An arginine on a helix of the target, the bacterial transcriptional activator HlyU, lies cradled in CDR-H2 of the starting antibody Fv. All structures and binding effects described here come from computation rather than measurement.

Target sequence: MPYLKGAPMNLQEMEKNSAKAVVLLKAMANERRLQILCMLLDNELSVGELSSRLELSQSALSQHLAWLRRDGLVNTRKEAQTVFYTLSSTEVKAMIELLHRLYCQANQ

Starting design: VH: QVQLQQWGAGLLKPSETLSLTCAVYGGSLFYRLLSWIRQPPGKGLEWIGEILSGVKPLYNPSLKSRVTMSVDTSKNQFSLKVSSVTAADTAVYFCARDRKNKRAMGVWGKGTTVTVSS VL: QSVLTQPPSASGTPGQRVSISCSGSSSNIESNDVWWYQQLPGTAPKLLIFHNNERPSGVPDRFSGSKSGTSASLAISGLRSEDEADYYCAALDSSTLAIVFGTGTKVTVL

This is the structural model for those sequences.
Amino acid sequence: MPYLKGAPMNLQEMEKNSAKAVVLLKAMANERRLQILCMLLDNELSVGELSSRLELSQSALSQHLAWLRRDGLVNTRKEAQTVFYTLSSTEVKAMIELLHRLYCQANQ
Amino acid sequence: QVQLQQWGAGLLKPSETLSLTCAVYGGSLFYRLLSWIRQPPGKGLEWIGEILSGVKPLYNPSLKSRVTMSVDTSKNQFSLKVSSVTAADTAVYFCARDRKNKRAMGVWGKGTTVTVSS
Amino acid sequence: QSVLTQPPSASGTPGQRVSISCSGSSSNIESNDVWWYQQLPGTAPKLLIFHNNERPSGVPDRFSGSKSGTSASLAISGLRSEDEADYYCAALDSSTLAIVFGTGTKVTVL
Repeated sequence: MPYLKGAPMNLQEMEKNSAKAVVLLKAMANERRLQILCMLLDNELSVGELSSRLELSQSALSQHLAWLRRDGLVNTRKEAQTVFYTLSSTEVKAMIELLHRLYCQANQ
Repeated sequence: QVQLQQWGAGLLKPSETLSLTCAVYGGSLFYRLLSWIRQPPGKGLEWIGEILSGVKPLYNPSLKSRVTMSVDTSKNQFSLKVSSVTAADTAVYFCARDRKNKRAMGVWGKGTTVTVSS
Repeated sequence: QSVLTQPPSASGTPGQRVSISCSGSSSNIESNDVWWYQQLPGTAPKLLIFHNNERPSGVPDRFSGSKSGTSASLAISGLRSEDEADYYCAALDSSTLAIVFGTGTKVTVL
């Protein structure tokens, strides 16, 4: 990682940036949460849509979504009784796009 | 910019399986909403189903038992199969892809006419 | 609900305002965003309105959408001959997780 080369940052800045990165990495280090984040890449999906497509109960999905909300990685919008989710984190979008380039770069 | 090109057999006998393919040019299938829609002659649009690459597709309940959708990411293509066709499956079939952040069928193929003989 | 209800036809003269209704239910139009599609004769449908009332780039501002309760409406102001087409509403139905289309409205410019 280029910002760790040469260690030009003071220790306090390094610790704060590392803590932010660890929060992000821990949220993504779950197969279901990573799938949720990928599905929300440039998309807006309801809880019902996420639950059905991932074949998760709404209660199991809600626990994962609560984690993502608490870490500030997703936003919500209500339309009547339906709650829609979108990505809020530019870092998560960048990480998903990087993973796509590294692992899914077939034919383009 | 994104374009869809679709193909498949246009004339079928009853009980055969309809198979259509849609290729995406100038854009990615990576976690995009990919759809099939049909329109019987002189009638309105009927949604068949929608697949989000790598996860379980959603199908029109009236067709669910006969419909399979799939994605081939290596070819940047997605496909529709409808088994046990009858004359009622005669229609123009369209593929479509979403426009990002709009949750809508924003890019459509030109359609493939499918006729099932009586 | 397996289909949204629209009037089969609507007409106007050039310059007039035409409105198309779309009637659904609490599980579709009331709970989810409404889309509108325009289908010119012999062509594939084209997205006209998304998120109830937003237009993609390239769609003139004389097309507008609205929604109230279980009903939605598309309005075409300043009607032009090139607006002669079939118009379909659509929405996700939360009970089935299927997209339902309206029955379609043929707009005729007199």

Numbering is sequential along each chain and follows no antibody scheme. The arginine, target Arg53, contacts heavy-chain Glu50, Leu52, Val55, Lys56 and Leu58. CDR-H1 reaches target Leu41 and His100, CDR-H3 meets the acidic target residues Asp42 and Glu49, and the light chain faces target Arg77, Glu79 and Thr82.

The first design, light-chain p.Glu30Gly in CDR-L1, is predicted to strengthen binding. The glutamate only grazes target Glu79 and Ala80, and the glycine is similarly peripheral to Ala80 and Gln81. Removing a negative charge near target Glu79 may help, as may greater backbone freedom. This becomes the working design, the basis for comparison until a variant surpasses it.

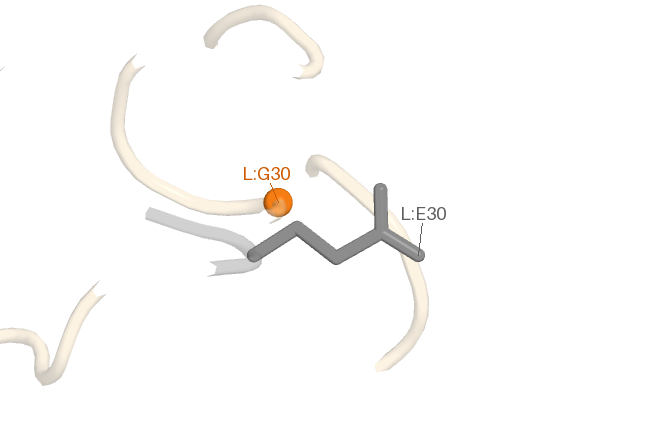
Light-chain p.Glu30Gly is shown with the old side chain gray and the new residue orange; target residues, blue in close-ups, are too distant to appear. The close-ups each come from a single predicted structure, whose polar contacts are dashed; the text goes by what most predictions agree on, which may be fewer bonds.

Combining heavy-chain p.Tyr31Phe in CDR-H1 with light-chain p.Ser94Gly in CDR-L3 makes the modelled interaction weaker. Phenylalanine keeps the backbone hydrogen bond to target Asn43 and the packing against Cys38, but loses Met39. Glycine gives up a faint contact with target Thr82. Either loss could matter, and neither substitution is kept.

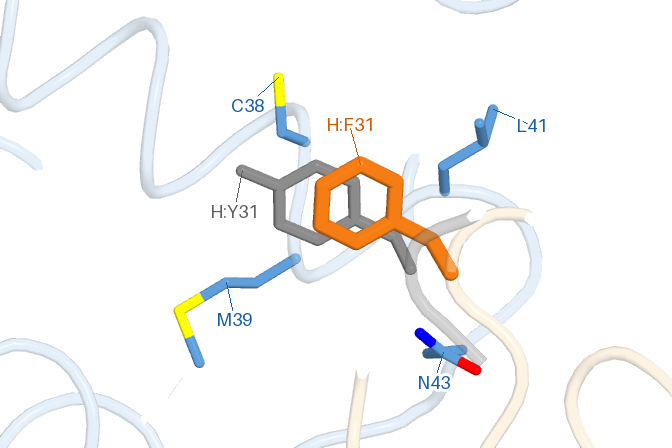
Heavy-chain p.Tyr31Phe is shown with target Cys38, Met39, Leu41 and Asn43.

With heavy-chain p.Arg32Glu in CDR-H1 and light-chain p.Asp33Ser in CDR-L1, predicted binding is essentially unchanged. The arginine's hydrogen bonds to the target backbone at Leu41 and Asp42 give way to a like charge beside Asp42, and some heavy-chain packing is lost elsewhere. Serine trades a salt bridge to target Arg77 for hydrogen bonds to Arg77 and Glu79, while removing an acid near Glu44 and Glu79. A cost and a benefit may cancel, and the working design stands.

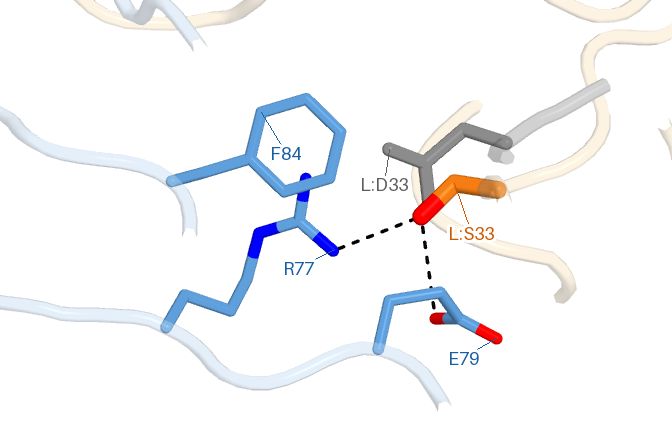
Light-chain p.Asp33Ser is shown with target Arg77, Glu79 and Phe84.

The design carrying light-chain p.Gly30Gln and p.Ser94His underperforms in silico and is set aside. The replaced residues lie at the fringe of target Ala80, Gln81 and Thr82. Larger side chains may crowd this edge, but the variant cannot be placed reliably on the target, so the cause remains uncertain.

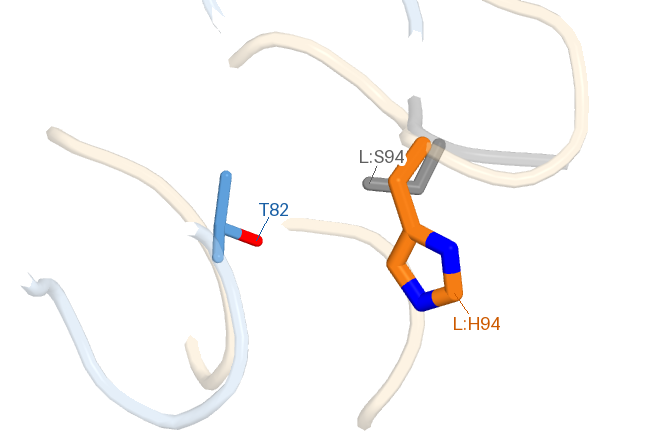
Light-chain p.Ser94His is shown with target Thr82.

Together, heavy-chain p.Lys56Tyr in CDR-H2 and p.Lys100Tyr in CDR-H3 are expected to reduce affinity sharply. In the working design, these lysines form salt bridges with target Glu55 and Asp42, respectively, and the former also holds Arg53 through packing and backbone hydrogen bonds. The variant yields no dependable complex and is dropped. Bulky, neutral rings plausibly suit these acidic neighbours less well than flexible, positive side chains.

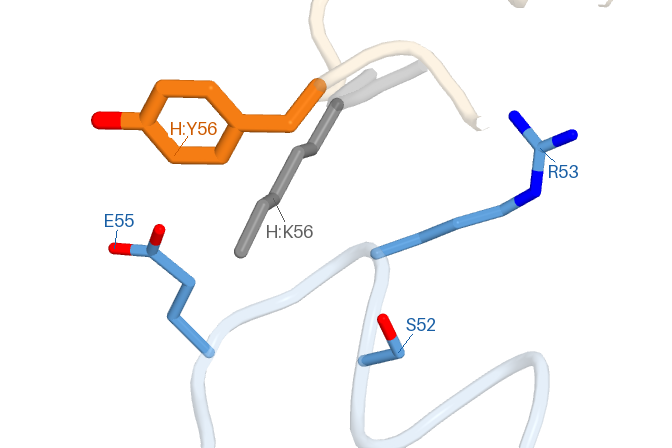
Heavy-chain p.Lys56Tyr is shown with target Ser52, Arg53 and Glu55.

Heavy-chain p.Ser53Leu in CDR-H2 makes the modelled interaction much stronger and joins the working design. Neither serine nor leucine touches the target consistently, so direct contact does not explain the gain. CDR-H1 does rearrange: heavy-chain Tyr31 takes over packing against target Leu41 and Ile96 from heavy-chain Phe30, and gains a hydrogen bond to target His100. The leucine may act indirectly by reshaping the neighbouring loop.

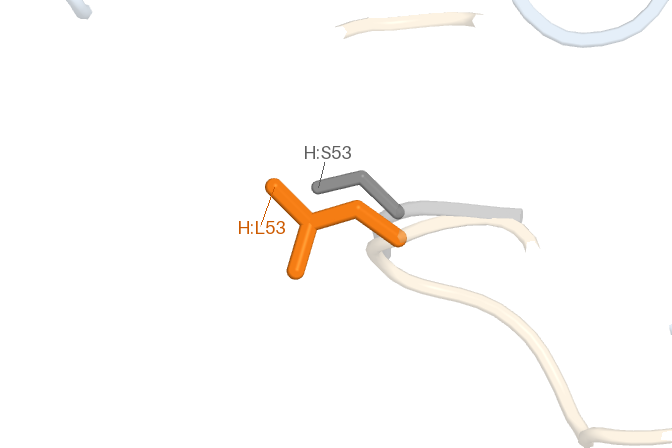
Heavy-chain p.Ser53Leu is shown with no target residue near enough to draw.

Predicted binding is reduced by light-chain p.Ser31Gly in CDR-L1. The backbone hydrogen bond to target Thr82 survives, but light-chain His51 loses its hydrogen bond and packing with target Arg77. Glycine may loosen the loop and disturb its surroundings, and serine is retained.

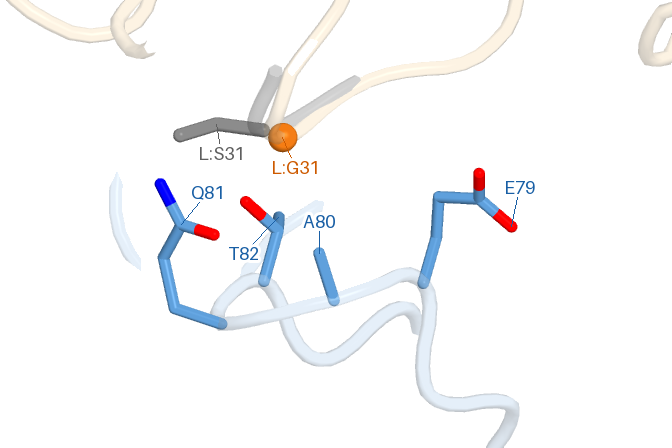
Light-chain p.Ser31Gly is shown with target Glu79, Ala80, Gln81 and Thr82.

Light-chain p.Gly30Asp is predicted to weaken binding. Whereas glycine merely brushes target Ala80, aspartate also approaches Glu79. Light-chain Leu97 gains packing against target Glu49, while light-chain His51 loses its packing against target Arg77. Both acids now fare worse than glycine here, consistent with charge repulsion or a preference for minimal bulk. Glycine stays.

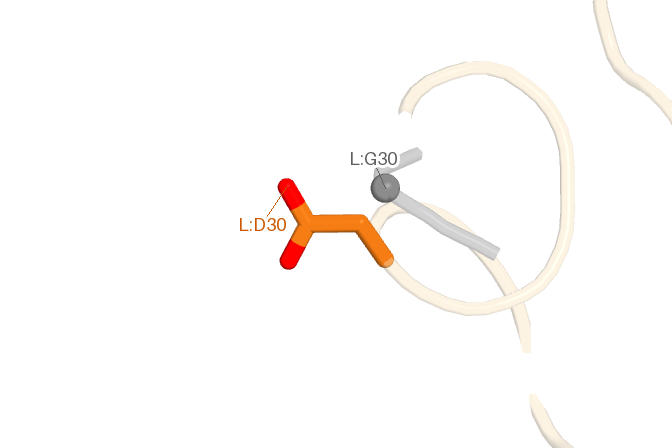
Light-chain p.Gly30Asp is shown with no target residue within drawing range.

With heavy-chain p.Leu52His in CDR-H2, the modelled interaction gets much weaker. Leucine rests against target Met39, whereas the histidine variant has no trustworthy placement. A polar ring is probably a poor replacement for an aliphatic side chain beside methionine, and leucine remains.

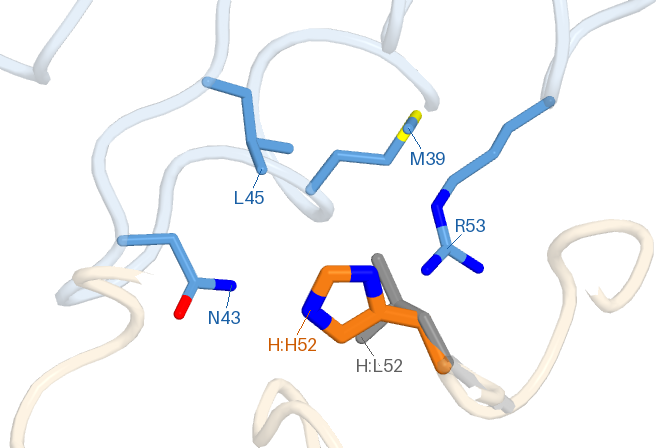
Heavy-chain p.Leu52His is overlaid on the earlier design's pose, with target Met39, Asn43, Leu45 and Arg53.

Heavy-chain p.Val55Thr, also in CDR-H2, leaves predicted binding about the same. Threonine resembles valine in shape and preserves the packing against target Met39 and Arg53. Other contacts shift in both directions: heavy-chain Lys56 exchanges a backbone hydrogen bond to target Arg53 for a salt bridge with Glu55, light-chain Leu97 reaches target Glu49, and light-chain His51 releases target Arg77. The substitution is not carried forward.

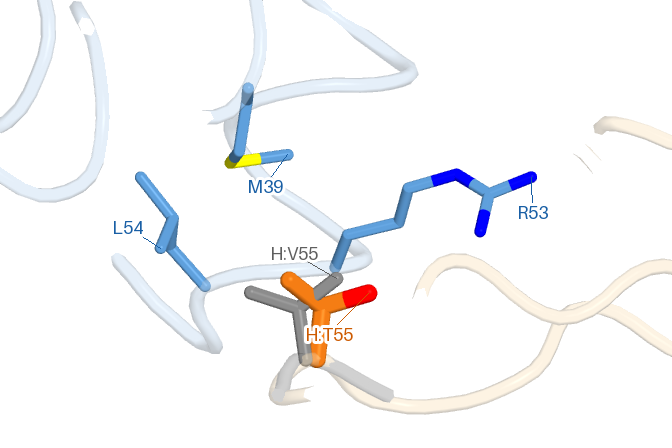
Heavy-chain p.Val55Thr is shown with target Met39, Arg53 and Leu54.

The design with heavy-chain p.Val55Ala roughly matches the working design in silico. Even alanine reaches target Met39 and Arg53, suggesting that valine's branches are dispensable. Heavy-chain Leu52 gains contact with target Arg53 and heavy-chain Lys56 pairs with target Glu55, while light-chain His51 again leaves target Arg77. The working design keeps valine.

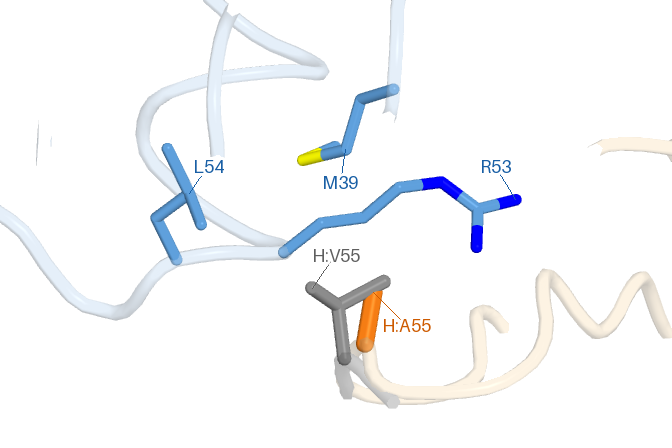
Heavy-chain p.Val55Ala is shown with target Met39, Arg53 and Leu54.

Light-chain p.Ser31Leu is expected to reduce affinity greatly and is not adopted. The backbone hydrogen bond to target Thr82 persists, so the local contact does not account for the drop. Farther away, light-chain Leu97 leaves target Gly48, and heavy-chain Arg32 swaps its hydrogen bond to the target Leu41 backbone for a salt bridge with Asp42. Since glycine also falls short, this position may need a small, polar side chain.

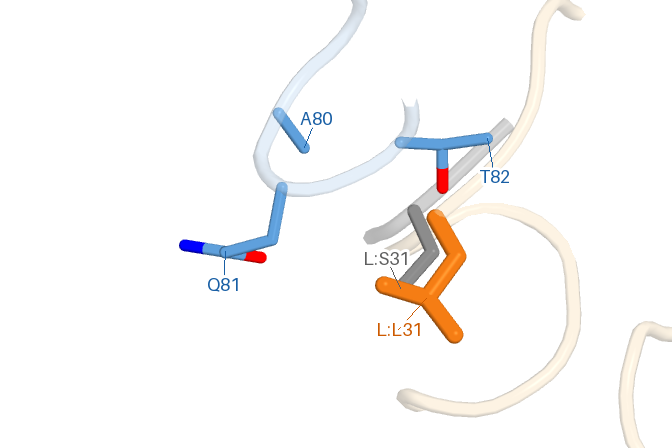
Light-chain p.Ser31Leu is shown with target Ala80, Gln81 and Thr82.

Heavy-chain p.Leu58His in CDR-H2 underperforms in silico by a wide margin. Leucine lies against target Arg53, and no reliable complex emerges with histidine. An aliphatic group may fit along the arginine side chain better than a rigid, polar ring does. The working design is unaltered.

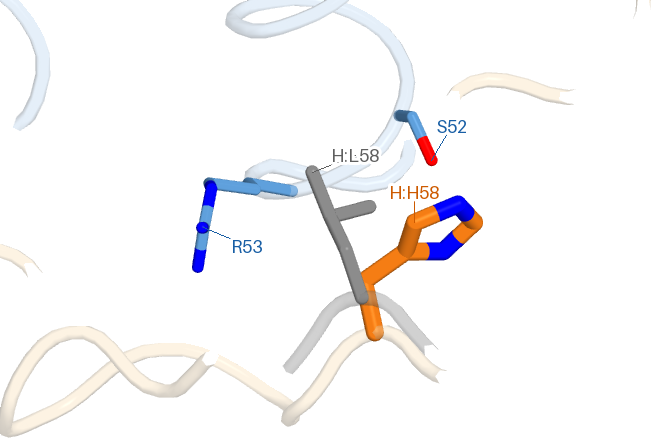
Heavy-chain p.Leu58His is overlaid on the earlier design's pose, with target Ser52 and Arg53.

Pairing heavy-chain p.Tyr31Arg in CDR-H1 with heavy-chain p.Asp98Arg in CDR-H3 is expected to enhance affinity, and both enter the working design. The aspartate only skims target Asp42 and Asn43, whereas its replacement forms a salt bridge with target Glu49. Heavy-chain Arg31 keeps the packing against target Leu41 and the backbone hydrogen bond to Asn43, but lacks the tyrosine's contacts with Cys38, Ile96 and His100. Heavy-chain Arg32 also lets go of target Leu41 and Asp42, while heavy-chain Leu33 and Glu50 gain contacts with target Asn43 and Arg53, respectively. Added positive charge facing an acidic surface may outweigh the losses, although neither substitution can be credited alone.

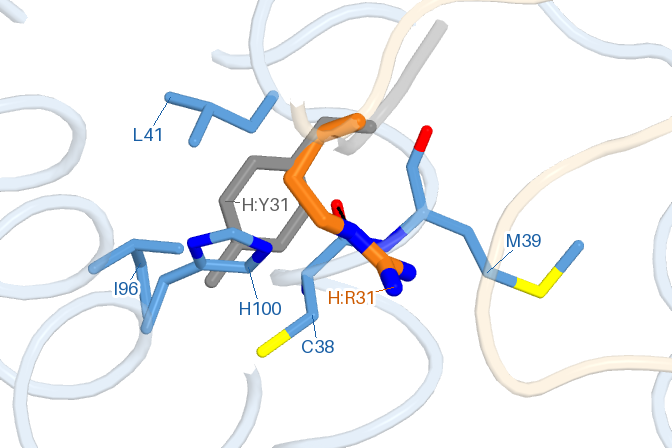
Heavy-chain p.Tyr31Arg is shown with target Cys38, Met39, Leu41, Ile96 and His100.

When heavy-chain p.Lys56Val in CDR-H2 accompanies heavy-chain p.Arg103Glu in CDR-H3, predicted binding is severely reduced. In the working design, the lysine contacts target Arg53 and Glu55. The arginine forms a salt bridge with target Glu49, hydrogen-bonds to the Glu44 backbone, and lies against Glu44 and Phe84. The variant's geometry is uncertain, but glutamate would probably be repelled by these acids, and valine lacks lysine's reach and charge. Neither is kept.

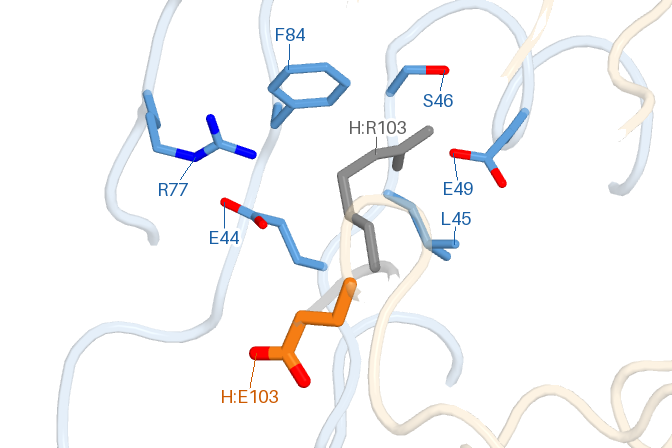
Heavy-chain p.Arg103Glu is overlaid on the earlier design's pose, with target residues including Glu44, Glu49, Arg77 and Phe84.

The best design overall combines light-chain p.Glu30Gly with heavy-chain p.Ser53Leu, p.Tyr31Arg and p.Asp98Arg. Its predicted binding is greatly improved over the start, and its interface is modelled with confidence.

Final design: VH: QVQLQQWGAGLLKPSETLSLTCAVYGGSLFRRLLSWIRQPPGKGLEWIGEILLGVKPLYNPSLKSRVTMSVDTSKNQFSLKVSSVTAADTAVYFCARRRKNKRAMGVWGKGTTVTVSS VL: QSVLTQPPSASGTPGQRVSISCSGSSSNIGSNDVWWYQQLPGTAPKLLIFHNNERPSGVPDRFSGSKSGTSASLAISGLRSEDEADYYCAALDSSTLAIVFGTGTKVTVL

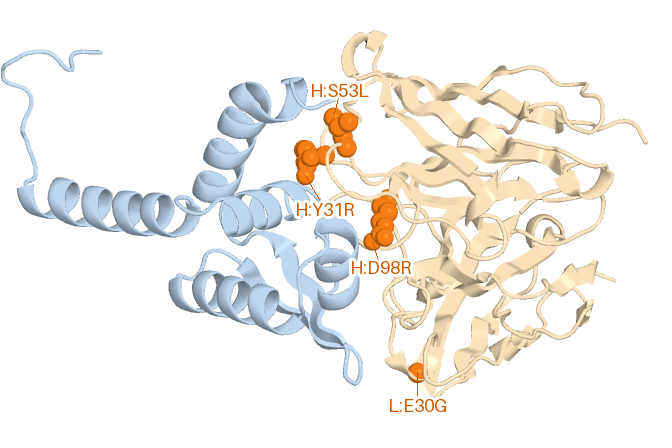
The whole final complex is shown with the target pale blue, the binder pale orange and the side chains that differ from the start as orange spheres.

Against HlyU, the predictions favor a CDR-H2 that presents aliphatic side chains to target Met39 and Arg53. Leucine is preferred to histidine at heavy-chain positions 52 and 58, while position 55 accepts valine, threonine or alanine. Leucine at heavy-chain position 53 is also favored, despite lacking a steady target contact.

The acidic target residues Asp42, Glu44, Glu49 and Glu55 appear to want long, basic partners, supplied by heavy-chain Lys56, Arg98, Lys100 and Arg103, with heavy-chain Arg31 nearby against target Leu41. The evidence for these positions comes from paired substitutions, so it supports the pattern more firmly than any single residue.

At the light-chain edge, beside target Glu79 to Thr82, the predictions favor glycine at position 30 and serine at position 31. They argue against an acid at light-chain position 30, glycine or a bulky side chain at light-chain position 31, and stripping positive charge from the heavy-chain loops.